# Side-chain swaps in a minibinder against a YlxP-like protein

The target is a YlxP-like protein from Lysinibacillus, or possibly one domain of it. The site is a largely hydrophobic face of β-strands, bordered by acidic residues and by a helix bearing basic ones.

Target sequence: MIVYAEVEFIIQTAHSLKEKRAVLQRMITRTKQKFNVSIAEIDHQNVWQRTKLALVAVSSSKDAAEREINHALHYLQSNPSWEQLNVWRDYL

Starting minibinder, 66 residues: RLTAFEQFIRALREAGLPDAVFEEFGRQLPDLLAKAANGRRLSASQRDAAAPVELVRAIREYRASQ

The predicted pose of the binder on its target:
């Protein structure tokens, strides 16, 4: 089972690409350390106050893969430096 | 130890994805990573982190075209 998710954030406190990328890199690194997911920025790479991230979890158990994705998404949402715009999932 | 990418590929095989799909997307992976880099150079570590995402995106596009 493969669970794929996309999530968009607004980073209202970012006033430069450098500030945005610092927030982004920190959150990507922490998420990968805490959860068994792959995560990368897939859009808005050159926009200060927006980012679109994609996450992938793979497991022989669909519940385990979905749980990892949901835990990672909840962790990302807990970051006070950005606000979630939307999220959606796909299952392979 | 397996890299994160190798662990991901093993998990996909265990989930039953056909070998032919892996071979095709494996050949495409350098181009997919170049697109994801959006003109930046990626380190080996950065490519390992992004490769599973880009592979799944390519598989999703392939399946949607069926």
């Amino acid at each position: 089972m493969i669970v794929y998710a996309e999530v968009e954030f607004i980073i209202q406190t970012a006033h430069s690409l450098k500030e945005k990328r610092a927030v982004l890199q920190r959150m990507i690194t922490r998420t990968k350390q805490k959860f068994n997911v792959s995560i990368a920025e897939i859009d808005h790479q050159n926009v200060w106050q927006r980012t679109k991230l994609a996450l992938v979890a793979v497991s022989s158990s669909k519940d385990a893969a979905e749980r990892e994705i949901n835990h990672a998404l909840h962790y990302l949402q807990s970051n006070p430096s950005w606000e979630q715009l939307n999220v959606w999932r796909d299952y392979l | 130890r397996l890299t994160a990418f190798e662990q991901f590929i093993r998990a996909l095989r265990e989930a039953g994805l056909p070998d032919a799909v892996f071979e095709e997307f494996g050949r495409q992976l350098p181009d997919l990573l170049a697109k994801a880099a959006n003109g930046r150079r990626l380190s080996a570590s950065q490519r390992d982190a992004a490769a599973p995402v880009e592979l799944v995106r390519a598989i999703r596009e392939y399946r949607a075209s069926q």

All structures and binding effects here are computed rather than measured, and may be mistaken.

Initially, binder helix 1 covers target I2, V56 and V58, while helix 3 lies across the strands from target S38 to D90. Each candidate is built on, and compared with, the best design so far, called the working design.

## 1. E54->W and R63->F

These swaps make predicted binding weaker. Binder E54 and R63 only graze target I42 and L92, respectively. With aromatic rings at both positions the binder cannot be placed reliably, so the contacts leave the loss unexplained. Neither swap is kept.

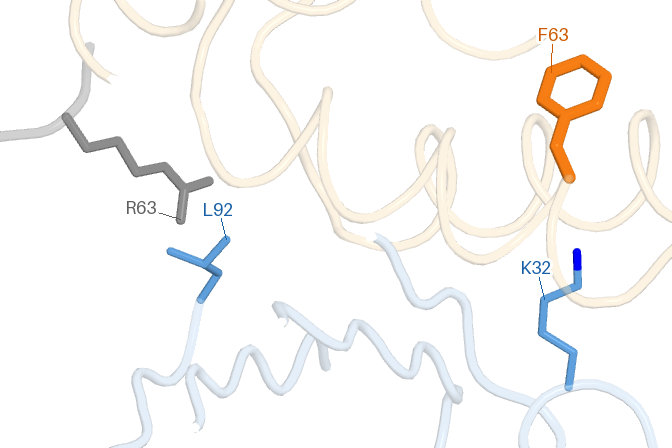
R63->F overlaid on the earlier pose near target K32 and L92, with the old side chain gray, the new one orange and target residues blue. Dashes in these pictures mark polar contacts in a single prediction; the discussion ignores those that don't recur across predictions.

## 2. A4->M and A49->D

This candidate's modelled interaction gains strength over the working design. Binder M4 reaches target N36, which alanine does not, and D49 turns a marginal contact with target K32 into a salt bridge. Either gain may outweigh the contacts lost by binder A11 and V53. Both swaps carry forward.

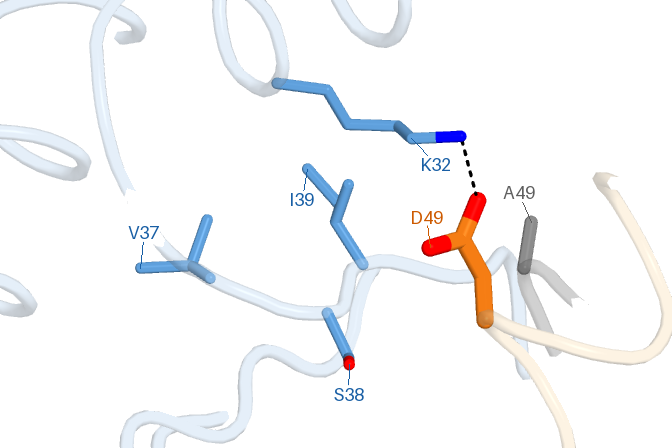
A49->D with target K32, V37, S38 and I39.

## 3. R57->T

This swap in helix 3 is predicted to strongly disfavor binding. Binder R57 lies against target Y4 and I42, whereas the threonine variant has no dependable placement. A short, branched side chain probably cannot span those residues. R57 stays.

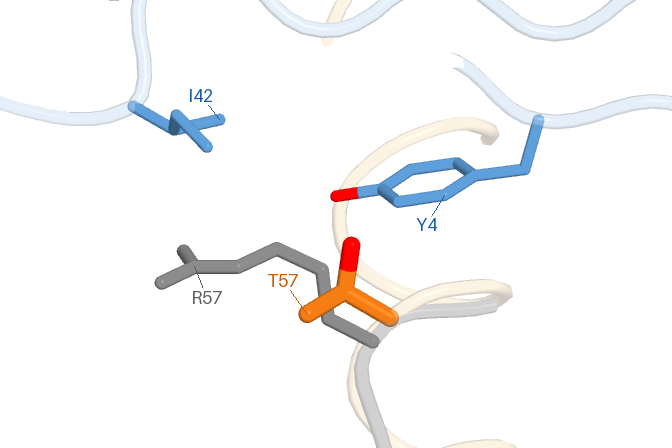
R57->T overlaid on the earlier pose, with target Y4 and I42.

## 4. Q7->V and R57->P

The pair makes computed binding far weaker. It replaces binder residues that meet target V58 (Q7) and target Y4 and I42 (R57), and the resulting arrangement is uncertain. Proline lacks arginine's reach and may distort the helix, although valine could also contribute. Both are dropped.

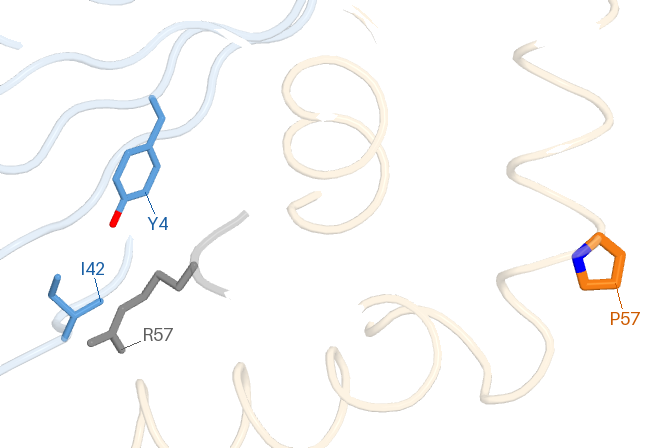
R57->P overlaid on the earlier pose, with target Y4 and I42.

## 5. D49->Y and R60->D

The predicted interaction loses much of its strength against the working design. Binder D49 pairs with target K32, and binder R60 with target E6 and D90. No reliable complex emerges, plausibly because one complementary charge is removed and the other reversed. The candidate is discarded.

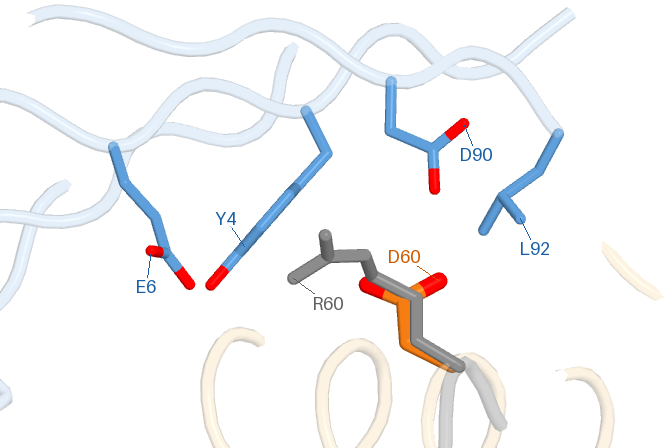
R60->D overlaid on the earlier pose, with target Y4, E6, D90 and L92.

## 6. L12->G, L17->F and I59->L

Together these swaps are predicted to strongly favor binding. Glycine gives up most of the contact between binder position 12 and target I2, but F17 and L59, at previously unengaged positions, both reach target L92 as binder V56 leaves it. Binder F8 also gains target A57 and V58, and binder V53 regains target I39. Enclosing the hydrophobic L92 may explain the gain, though no swap is isolated. All three carry forward.

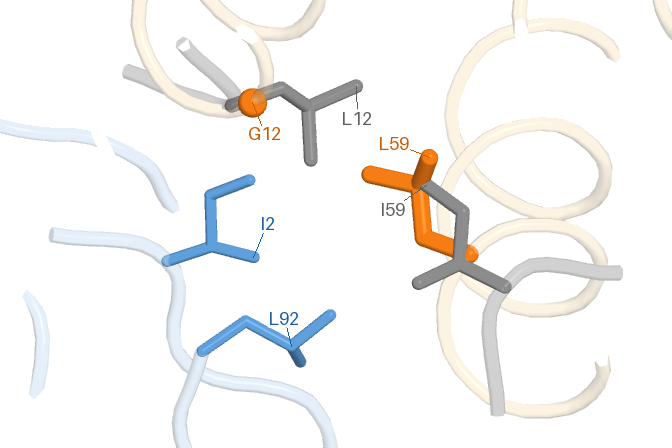
L12->G and I59->L with target I2 and L92.

## 7. A50->V and P52->A

These swaps make expected binding stronger. Binder position 50 skims target A40 before and after, while A52 sits more lightly on target S38 than proline does, and binder D49 now rests against that serine. Removing proline may let helix 3 settle better, but these small contact changes offer no firm explanation. Both swaps are kept.

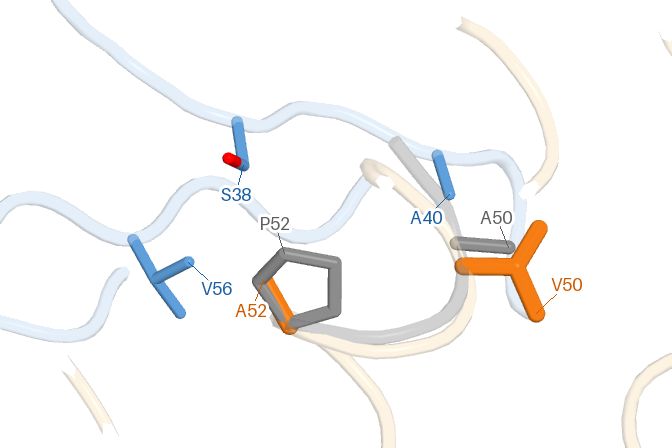
P52->A and A50->V with target S38, A40 and V56.

## 8. A11->G and E54->Q

The modelled interaction keeps roughly the strength of the working design. Binder G11 loosens the contact with target I2, and binder Q7 leaves target V58, suggesting that these contacts matter little. Binder Q54, like glutamate, only brushes target I42. The working design stands.

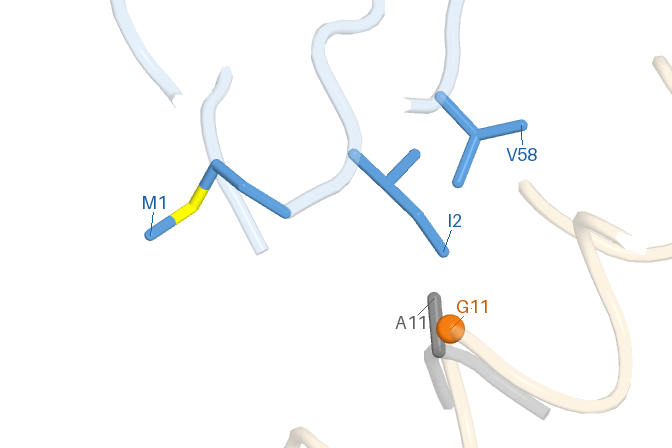
A11->G with target M1, I2 and V58.

## 9. M4->T and D49->W

The pair is predicted to disfavor binding heavily. Binder T4 loses target N36. Binder W49 spreads over target S38, I39, A40 and A54 but forfeits the salt bridge to target K32, so added bulk seems a poor substitute for the charge pair. Neither swap is adopted.

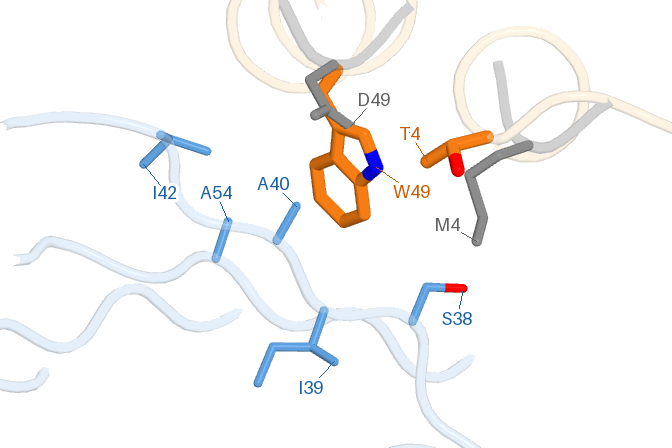
D49->W and M4->T, with the old binder overlaid on the new pose, beside target S38, I39, A40, I42 and A54.

## 10. M4->S

This swap leaves predicted binding about the same. Serine gives up target N36 and only grazes target S38, and binder Q7 leaves target V58. Methionine apparently adds little in this setting, which points to position 49 as the likelier driver in candidates 2 and 9. M4 remains.

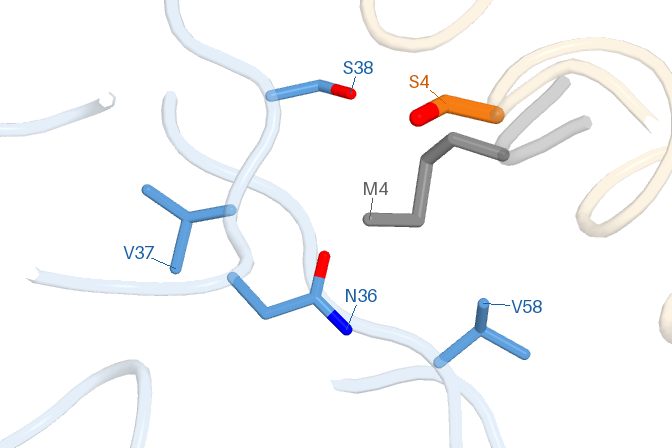
M4->S with target N36, V37, S38 and V58.

## 11. R40->E, R57->I and R60->L

The computed interaction falls far below the strength of the working design. Binder R40 sits near the like-charged target R21, so an acid might offer relief. However, isoleucine and leucine cannot reproduce binder R57's hydrogen bond to target Y4 or R60's salt bridges to target E6 and D90. Those losses probably dominate, though the new placement is uncertain. All three are rejected.

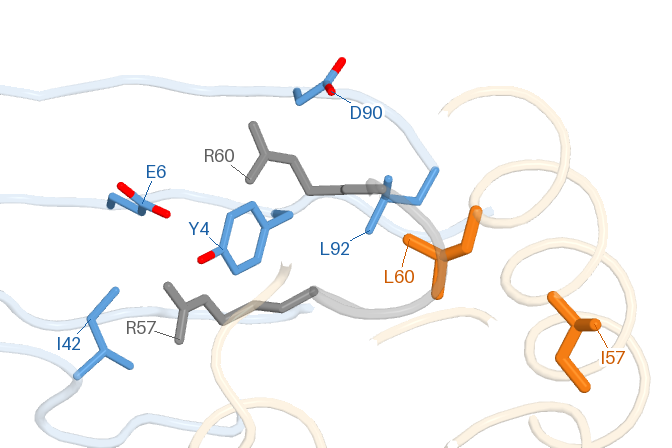
R60->L and R57->I with target Y4, E6, I42, D90 and L92.

## 12. R40->D and V53->L

These swaps are expected to strongly disfavor binding. Binder D40 removes the repulsion with target R21 but finds no steady partner. Binder L53 retains valine's contacts and adds target L55 and V56, yet binder R57 and R60 no longer lie snugly against target I42 and D90. The larger leucine may nudge helix 3 out of position. Neither is kept.

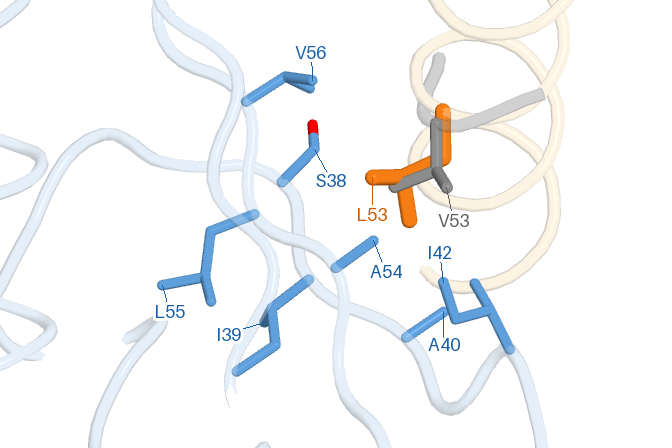
V53->L with target I39, A40, A54, L55 and V56.

## 13. F8->L and R60->Y

The pair makes modelled binding weaker. Binder L8 keeps phenylalanine's partners except target A57. Binder Y60 still covers target Y4, D90 and L92 and adds a hydrogen bond to the target Y91 backbone, but the salt bridges to target E6 and D90 disappear. Lost charge is a plausible cause, and both swaps are dropped.

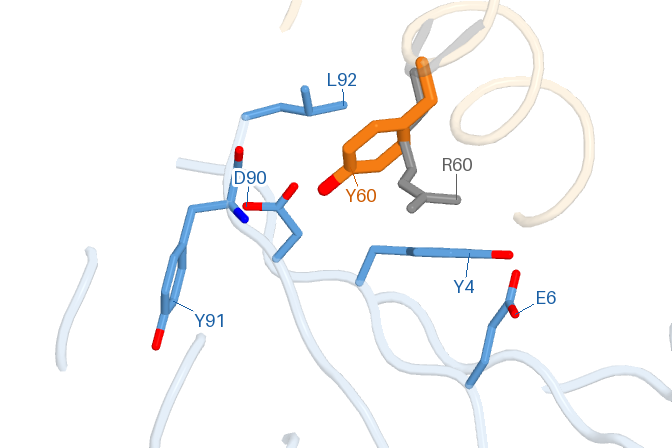
R60->Y with target Y4, E6, D90, Y91 and L92.

## 14. F8->T

The predicted interaction gains strength over the working design. Phenylalanine presses on target I2, V56, A57 and V58, whereas threonine only skims that patch. Binder M4 now reaches target S38, V56 and A57, suggesting that the smaller neighbor makes room for the flexible methionine. T8 carries forward.

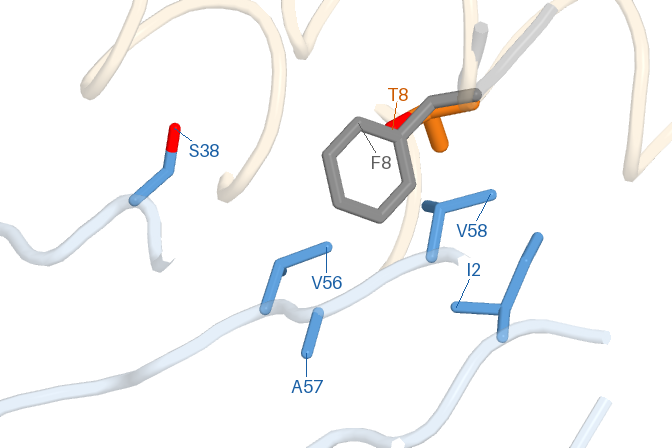
F8->T with target I2, S38, V56, A57 and V58.

## 15. G12->R, A15->M and F17->V

These swaps are predicted to disfavor binding sharply. Binder R12 reaches target I2 and L92, and binder V56 regains that leucine, but binder positions 15, 17 and 59 all lose it. The new contacts apparently cannot replace the hydrophobic cover from F17 and L59. The working design is unchanged.

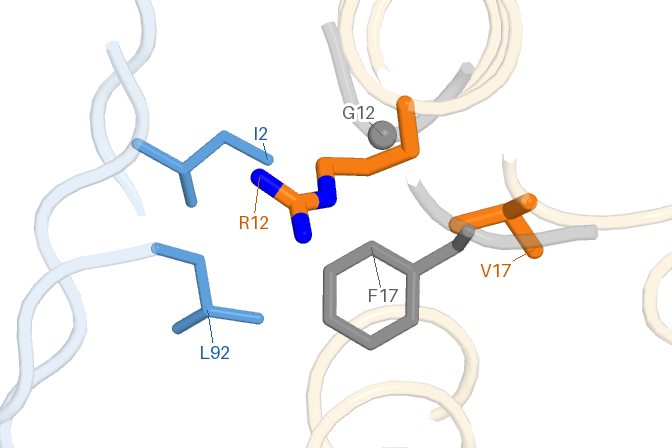
G12->R and F17->V with target I2 and L92.

## 16. T8->V, R10->Q and R41->T

These swaps make little difference to computed binding. Valine, similar in size to threonine, brushes the same target I2, V56 and V58, suggesting that size matters more here than the hydroxyl. Binder positions 10 and 41 have no steady partners before or after. None is adopted.

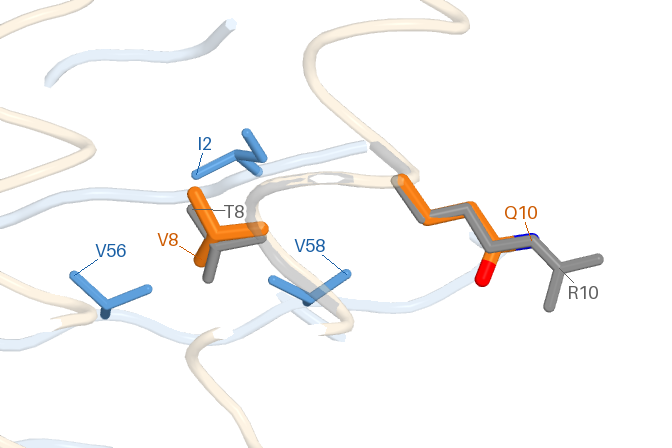
T8->V and R10->Q with target I2, V56 and V58.

## 17. D49->E, V53->R and V56->A

The modelled interaction loses a great deal of strength against the working design. Beforehand, binder D49 bonds to target K32 and S38, binder V53 sits on target I39, A40 and A54, and binder V56 covers target I2, Y4 and V56. Afterward the binder shifts and none of these positions holds a steady contact. A long, charged arginine probably fits the valine's site poorly, though the other swaps may share responsibility. The candidate is discarded.

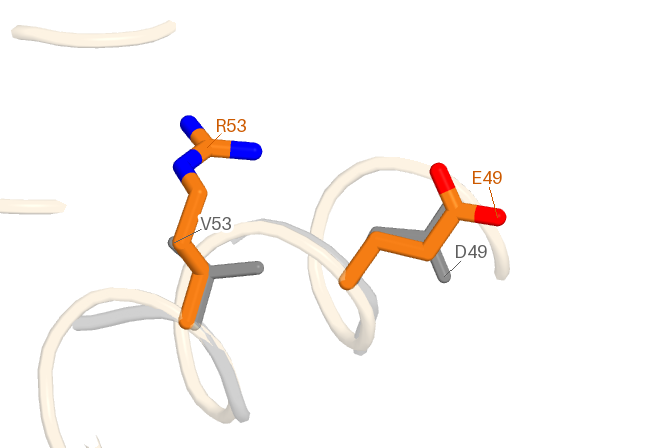
V53->R and D49->E, with the old binder overlaid on the new pose and no target residue close enough to draw.

## The final design and what the target wants

Candidate 14 is the best overall, with far stronger predicted binding than the start. It carries A4->M, F8->T, L12->G, L17->F, A49->D, A50->V, P52->A and I59->L.

Final sequence: RLTMFEQTIRAGREAGFPDAVFEEFGRQLPDLLAKAANGRRLSASQRDDVAAVELVRALREYRASQ

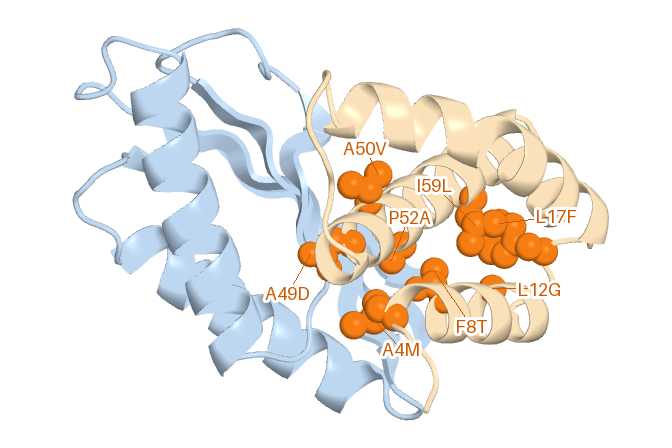
The whole final complex, with the target pale blue, the binder pale orange and side chains that differ from the start as orange spheres.

The predictions favor a compact hydrophobic center flanked by complementary charges. On binder helix 3, V53 and V56 cover the strands, D49 pairs with target K32, the long R57 spans target Y4 and I42, and R60 pairs with target E6 and D90. Around this core, they favor hydrophobic binder residues F17 and L59 against target L92, and a small threonine or valine at binder position 8 beside the flexible M4.

The predictions argue most directly against shortening binder R57. From combined swaps, they also argue against removing the charge at binder position 49 or 60, enlarging V53 or uncovering target L92. Bulk that adds contacts tends to fare poorly when it displaces these interactions.